# Nanobody mutations against a bacterial Mrr domain protein

A glutamine on a β-strand offers a polar side chain amid the largely hydrophobic residues of this binding site. The target is a bacterial protein containing a type IV restriction endonuclease Mrr domain, and the binder is a 118-residue nanobody. All structures and binding outcomes come from computation, and none has been measured.

Target sequence: MGKGLEFQINQHNKRIRKELHKRLHAMDATEFEQFVGHRLLADLGFEDIEVTKRCKDGGIDVRGTLVVEEVIRIRMAVQVKKWKNNVGTETVQQVRGSLGTHEQGLIITTGDFSPRARAEAARPNAVPVALMNGEQLVAILADKQIGITRNSHDIFELVDADELADSSA

Starting nanobody: QVQLQESGGGLVQPGGSLRLSCIASGRTFDILVMGWFRQVPGKERTFVSGILWFGGDTYYVNSVKGRFTISRDRAKNTVYLQMNSLKPEDTAVYYCAALMRSTLQFYWGQGTQVTVSS

The two are predicted to dock like this:
Amino acid sequence: MGKGLEFQINQHNKRIRKELHKRLHAMDATEFEQFVGHRLLADLGFEDIEVTKRCKDGGIDVRGTLVVEEVIRIRMAVQVKKWKNNVGTETVQQVRGSLGTHEQGLIITTGDFSPRARAEAARPNAVPVALMNGEQLVAILADKQIGITRNSHDIFELVDADELADSSA
Amino acid sequence: QVQLQESGGGLVQPGGSLRLSCIASGRTFDILVMGWFRQVPGKERTFVSGILWFGGDTYYVNSVKGRFTISRDRAKNTVYLQMNSLKPEDTAVYYCAALMRSTLQFYWGQGTQVTVSS
Repeated sequence: MGKGLEFQINQHNKRIRKELHKRLHAMDATEFEQFVGHRLLADLGFEDIEVTKRCKDGGIDVRGTLVVEEVIRIRMAVQVKKWKNNVGTETVQQVRGSLGTHEQGLIITTGDFSPRARAEAARPNAVPVALMNGEQLVAILADKQIGITRNSHDIFELVDADELADSSA
Repeated sequence: QVQLQESGGGLVQPGGSLRLSCIASGRTFDILVMGWFRQVPGKERTFVSGILWFGGDTYYVNSVKGRFTISRDRAKNTVYLQMNSLKPEDTAVYYCAALMRSTLQFYWGQGTQVTVSS
């Protein structure tokens, strides 16, 4: 019986994640960039966040420093796409070309990436460009409880009758 | 996802040395940072050292600077921690960790015991 309840809970949570995804697609593009920069990235440990105009930085929308364990500091240049279609290879190349010295790239989209874009981002011996699609974005937001709240409830289950009858315990 | 396998732990006398290794498999293309944490029973896991997978910059907690050296071999998907001048307070379970680009979260190995004792 836990199987049936677990399935229903998973289906509910899938619906909620899909609804959050739809809300992200519906956001104004400028608001989405501000949300990513000042809400999401800040919660993920970014410091010195600057939301920039694309034309000034060759398509980079957000810059910041990812700080991990108070010691590791990684300069990140982030392009943000509020877009339903797949992000292509050209976008990966543009981000890589806009990186400063010792920066790493990140592309966040509400959509997905083409297989060729993924291959380009993972190309060996090139500066890395991380790819976060809409599904991953929603999963992170859910984990951070941004736009979603988490509730917990006890589930009681009986032990096997054999365990109650087993006096040798 | 990424899978991490540590090796190289053991028992050593104070002042001795050990070299830990960690092999990564799976989604290794997505690794941003590889590193080492350690845990003493009853306490939380704490950061020891990390290395940027692409650029190679290294980071250390103050208590191990000058004694520990992290390095990596990207062709073998392996990170190393050379631990010299070991002290009893270095005794812990050491965990290999990978910070993944696409999730910005750490993924962990199973741990290897390091014991520094007479």

Numbering is sequential along each chain, without an antibody scheme. Mutations are always in the binder, and each round is compared with the working design, the best one so far.

Initially, binder Arg101 in CDR3 hydrogen-bonds to that glutamine, target Gln104. Binder Leu32 in CDR1 and Leu52 in CDR2 rest on target Ile74, while the binder's framework residues Phe37 and Phe47 meet target Glu69.

## Round 1

With Leu32Val, Phe54Tyr and Arg101Lys in place, predicted binding is much weaker than for the working design. The shorter Val32 only grazes target Ile74, and Tyr54 in CDR2 keeps target Pro128 but loses Val127. Lys101 preserves the charge, yet gives up the Gln104 hydrogen bond and Pro128, retaining only Ala130. Binder Leu99 also leaves target Val68. These conservative changes appear to thin the interface in several places at once.

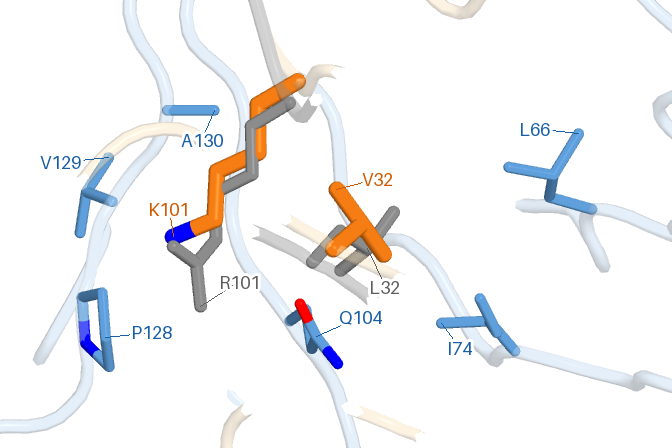
Arg101Lys and Leu32Val near target Ile74, Gln104, Pro128 and Ala130, with old side chains gray, new ones orange and target residues blue. In every panel, a dashed line is a polar contact in that particular model; the text follows the consensus of the predictions, so the two can differ.

## Round 2

When Leu32Phe, Ser102Arg and Thr103Ile are introduced, modelled binding is greatly weakened. Phe32 spreads from target Ile74 onto Leu66, Met76 and Gln104. In CDR3, Arg102 loses serine's light contacts around target Met132 and Gln136, and Ile103 brushes Leu44 instead of Ile140. Binder Arg101 loses its hydrogen bond, and binder Leu104 leaves target Phe46. The added bulk may displace CDR3, outweighing the new packing.

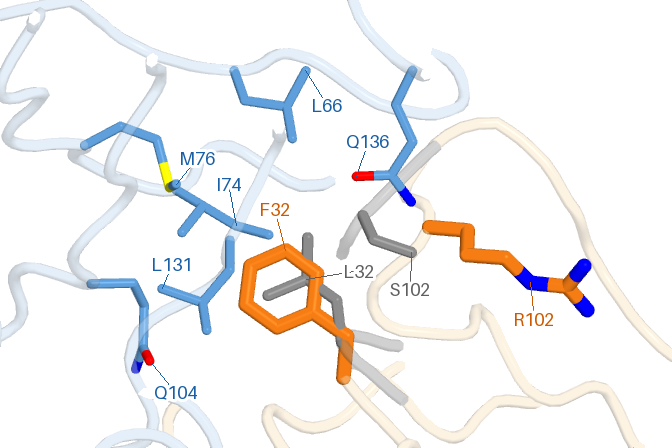
Leu32Phe and Ser102Arg with target Leu66, Ile74, Met76, Gln104, Leu131 and Gln136.

## Round 3

The variant carrying Leu52Val, Tyr59Phe and Leu99Pro is predicted to bind far more weakly than the working design. Val52 still contacts target Ile74. Phe59 in CDR2 stays on target Val71 and Ile72, but lacks the hydroxyl that bonded to the Arg73 backbone. Pro99 in CDR3 loses target Val68, and binder Leu104 moves from target Phe46 to Leu66. Proline's backbone constraint could reshape the loop, although its effect is not isolated.

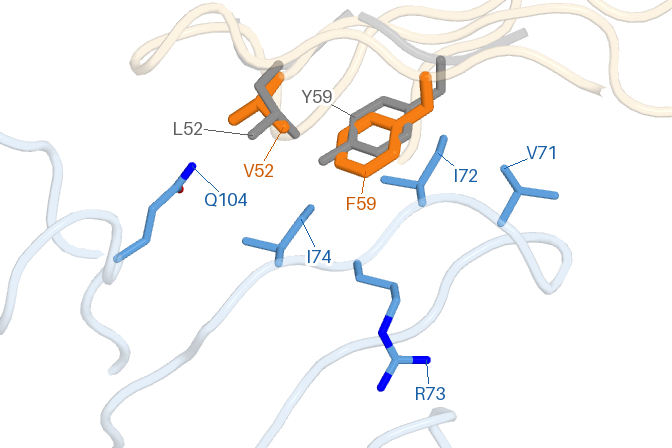
Tyr59Phe and Leu52Val beside target Val71, Ile72, Arg73 and Ile74.

## Round 4

The binder bearing Leu99Ile, Arg101Val and Leu104Tyr is expected to hold the target less well than the working design. Ile99 retains target Val68, and Tyr104 adds target Leu44 and Leu66 to the existing Phe46 contact. Val101, however, reaches only target Ala130, losing Pro128 and the Gln104 hydrogen bond. The short side chain there may cost more than the tyrosine gains.

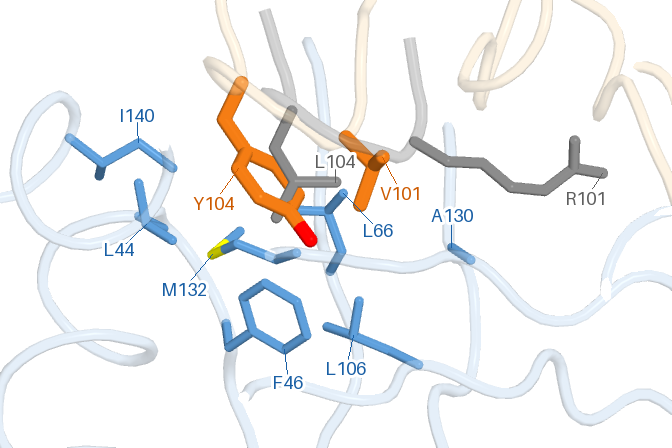
Leu104Tyr and Arg101Val with target Leu44, Phe46, Leu66 and Ala130.

## Round 5

Phe29Ile, Val33Tyr and Ser102Gln together seem to hurt predicted binding severely. In CDR1, Ile29 loses a faint contact with target Ala122, while Tyr33 settles against target Val68 and Ile72. Gln102 remains peripheral, like the serine. Binder Tyr59 loses target Val71 and binder Leu99 loses Val68, suggesting that the new ring crowds out established contacts.

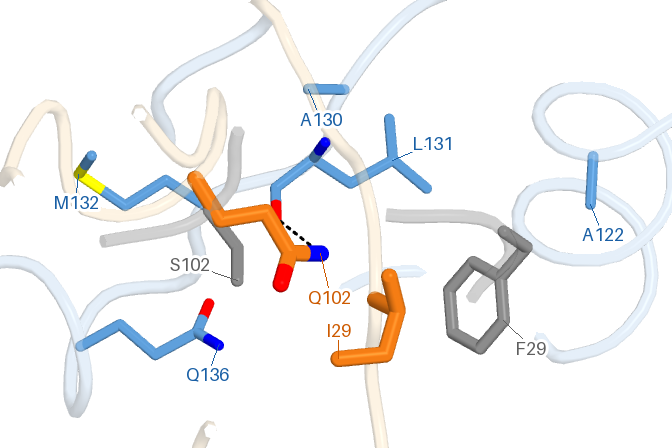
Ser102Gln and Phe29Ile near target Ala122, Leu131, Met132 and Gln136.

## Round 6

The combination of Leu52Asn, Arg101Met and Thr103Asn is predicted to enhance affinity. Met101 gives up arginine's hydrogen bond and Pro128 contact, but lies against target Met76, Leu106 and Ala130, a nonpolar patch suited to a long, flexible, uncharged side chain. Asn52 leaves target Ile74 and takes over the hydrogen bond to Gln104. Asn103, like threonine, only skims target Ile140.

The gain plausibly comes from dividing the polar and hydrophobic roles between two residues. All three mutations enter the working design.

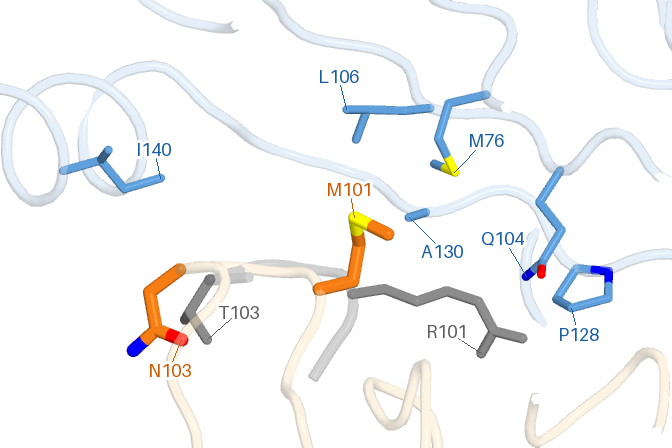
Arg101Met and Thr103Asn with target Met76, Gln104, Leu106, Ala130 and Ile140.

## Round 7

With Asn52Ile, Met101Val and Phe106His in place, computed binding is weaker than for the working design. Ile52 contacts target Ile72 and Ile74 but cannot hydrogen-bond to Gln104. Val101 again reaches only Ala130, abandoning target Met76 and Leu106. In CDR3, the more polar His106 trades firm packing on target Val68 for glancing contact with Val68 and Glu69. Any of these losses could contribute.

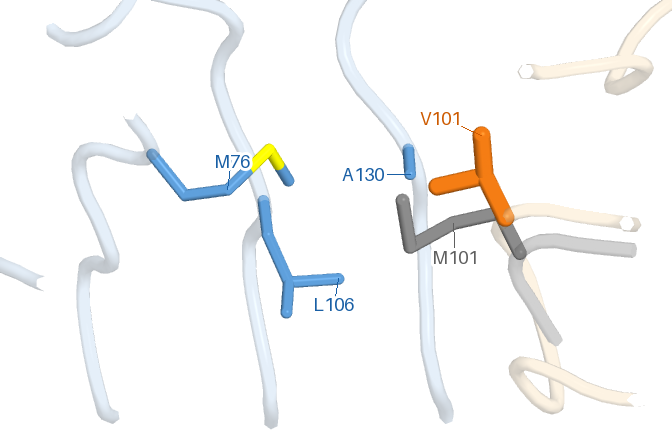
Met101Val beside target Met76, Leu106 and Ala130.

## Round 8

Introducing Phe29Met, Asp57Asn and Asn103Ser weakens predicted binding. Met29 loses the contact that the phenylalanine makes with target Ala122 in this working design. Position 57 in CDR2 has no stable target contact with either residue, and Ser103 still only grazes Ile140. The missing ring is the most visible explanation, though a tentative one.

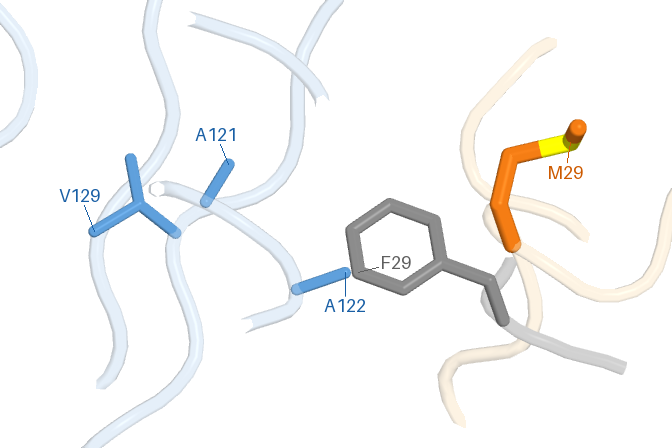
Phe29Met near target Ala121, Ala122 and Val129.

## Round 9

Against the working design, the Arg27His, Leu32Ile and Ser102Leu variant is modelled as the weaker binder. His27 in CDR1 loses a slight contact with target Gln136, which Leu102 now rests against. Ile32 contacts target Gln104 as well as Ile74, and binder Val33 gains Ile74. However, binder Asn52 loses its Gln104 hydrogen bond and binder Phe54 leaves target Ala126. The extra packing apparently does not compensate.

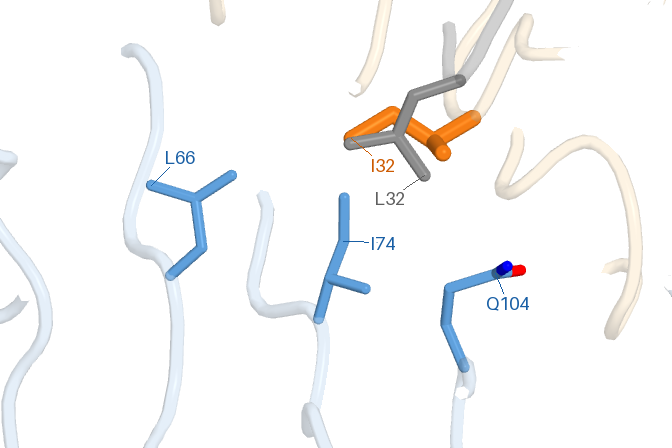
Leu32Ile with target Leu66, Ile74 and Gln104.

## Round 10

The binder bearing Asn52His, Tyr59Phe and Leu104Ile is predicted to grip the target better than the working design. His52 keeps the hydrogen bond to target Gln104 while laying its ring on Ile74, combining the roles of asparagine and the original leucine. Phe59 forgoes the backbone hydrogen bond but extends its packing from target Val71 and Ile72 to Arg73 and Ile74. Ile104 retains target Leu44 and Leu66.

Binder Leu32 and Met101 also gain contact with target Gln104, and binder Val33 with Ile74, suggesting a closer overall fit. Tyr59Phe also appeared in round 3, so its value may depend on the accompanying changes. All three mutations are carried forward.

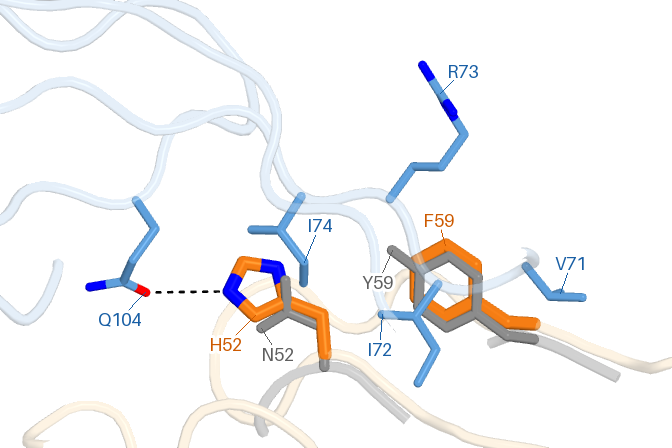
Tyr59Phe and Asn52His beside target Val71, Ile72, Arg73, Ile74 and Gln104.

## Round 11

Phe59Tyr, Leu99Ala and Asn103Thr appear to hurt computed binding badly. Tyr59 restores the hydrogen bond to the target Arg73 backbone but loses packing on Arg73 and Ile74. Ala99 no longer reaches target Val68, and Thr103 loses faint contacts with Leu44 and Ile140. The binder shifts on the target, and its His52 also bonds to the Arg73 backbone. The added hydrogen bonds seem insufficient to offset the lost packing.

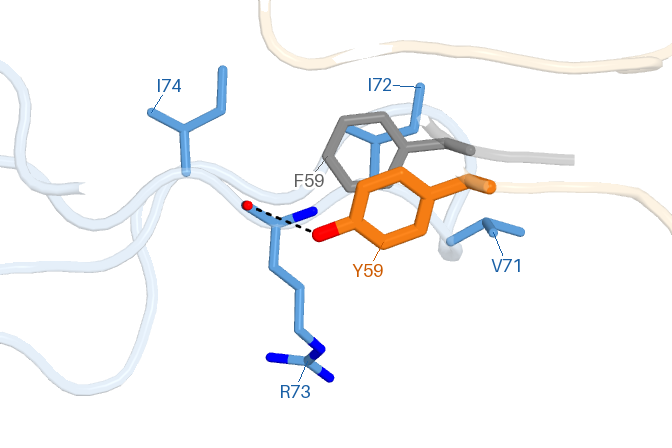
Phe59Tyr against target Val71, Ile72, Arg73 and Ile74.

## Round 12

The set Leu32Ala, Asp57Ser and Phe59Trp is predicted to be roughly affinity-neutral. Ala32 keeps only light contact with target Gln104, Ser57 loses a marginal one with His102, and Trp59 covers just Val71 and Ile72.

Elsewhere, binder Met101 gains target Leu66 and binder Ile104 gains Phe46. Binder His52, Leu99 and Phe106 lose target Ile74, Val68 and Glu69, respectively, and binder Arg27 approaches the like-charged target Arg118. The contacts do not readily explain why so many losses are tolerated. The working design is unchanged.

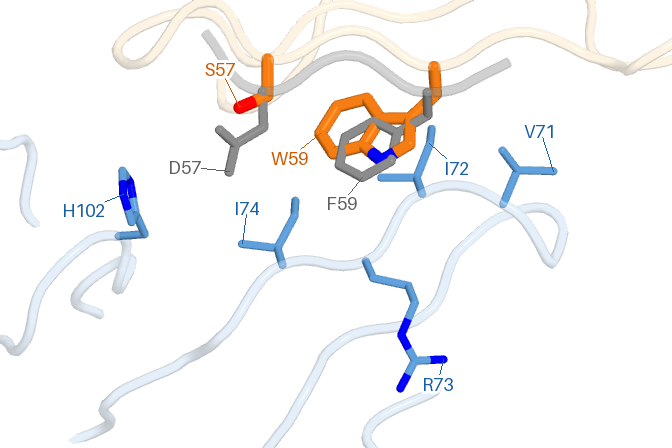
Phe59Trp and Asp57Ser with target Val71, Ile72, Arg73, Ile74 and His102.

## Round 13

With Phe29Leu, Phe59Pro and Phe106Leu in place, predicted binding falls far below that of the working design. Leu29 loses the light contact with target Ala122, whereas Leu106 preserves packing on Val68 and Glu69. Pro59 loses the whole target stretch from Val71 to Ile74, probably the largest cost. Binder Phe47 also leaves target Glu69, and binder Met101 leaves Gln104.

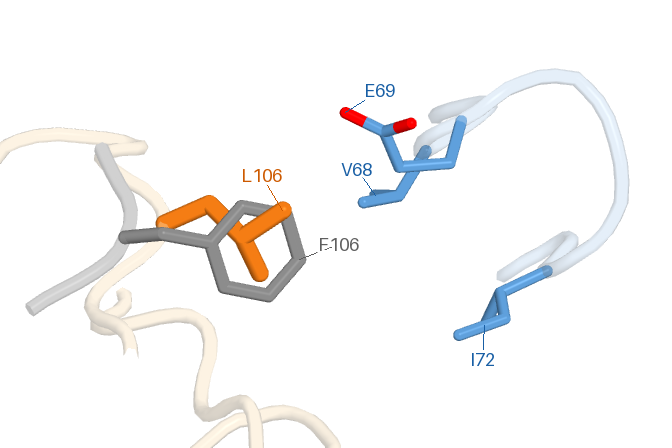
Phe106Leu beside target Val68, Glu69 and Ile72.

## Round 14

When Phe29Arg, Leu99Phe and Ile104Met are introduced, modelled binding is weakened. Arg29 contacts target Ala122 and hydrogen-bonds to its backbone, Phe99 keeps Val68, and Met104 keeps Leu44 and Leu66. Binder His52 gains a bond to the target Arg73 backbone, while binder Met101 loses Gln104. With gains so prominent, the contacts offer little explanation for the decline.

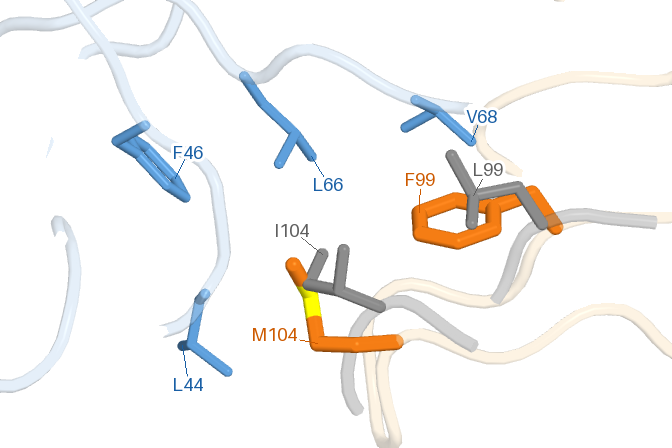
Ile104Met and Leu99Phe with target Leu44, Phe46, Leu66 and Val68.

## Round 15

The Phe59Ile, Ser102Ala and Phe106Tyr variant is expected to bind much more weakly than the working design. Ile59 keeps only target Val71, losing Ile72, Arg73 and Ile74. Ala102 and Tyr106 reproduce their predecessors' contacts, while binder Met101 again loses target Gln104. The likeliest cause is that a branched aliphatic side chain cannot cover the strand as a flat ring does.

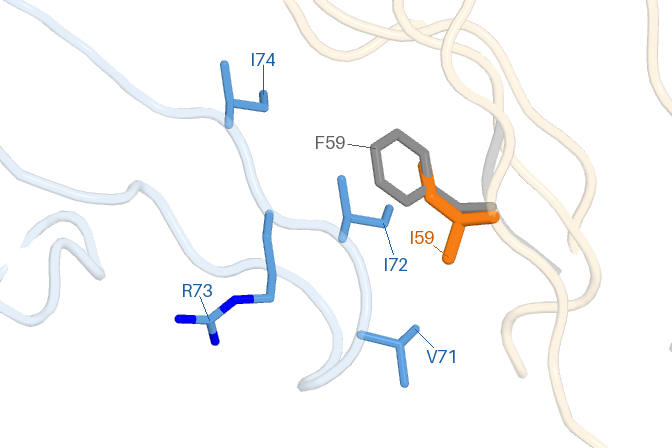
Phe59Ile against target Val71, Ile72, Arg73 and Ile74.

## The resulting design

The best design overall comes from round 10. It has a confidently modelled interface and is predicted to bind better than the starting nanobody, from which it differs by Leu52His, Tyr59Phe, Arg101Met, Thr103Asn and Leu104Ile.

Final sequence: QVQLQESGGGLVQPGGSLRLSCIASGRTFDILVMGWFRQVPGKERTFVSGIHWFGGDTFYVNSVKGRFTISRDRAKNTVYLQMNSLKPEDTAVYYCAALMMSNIQFYWGQGTQVTVSS

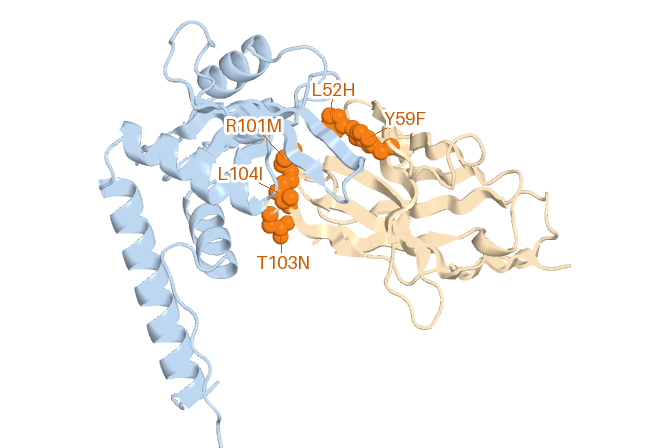
The whole final complex, with the target pale blue, the binder pale orange and side chains that differ from the start shown as orange spheres.

## What the target wants from a binder

The predictions favor broad hydrophobic packing around a hydrogen bond to target Gln104. Because mutations were tested in groups, each positional preference is an inference.

Binder position 52 appears best served by histidine, which bonds to Gln104 while covering Ile74. Position 59 favors an aromatic ring along target Val71 to Ile74, with phenylalanine giving the widest coverage and tryptophan tolerated in one combination. Position 101 favors a long nonpolar side chain, here methionine, that reaches target Met76 and Ala130.

Around this core, the predictions support keeping binder Leu99 and Phe106 on target Val68, and binder Ile104 on target Leu44 and Leu66. Binder Phe54 covers target Val127 and Pro128, and the framework's Phe37 and Phe47 meet target Glu69.

Changes to avoid, on these predictions, include proline or isoleucine at binder position 59, valine or lysine at 101, and bulky residues at 33 or 102. Every variant replacing binder Phe29 or Leu99 also fares worse. Extra contacts or backbone hydrogen bonds do not by themselves improve predicted binding, particularly when established packing or the bond to target Gln104 is lost.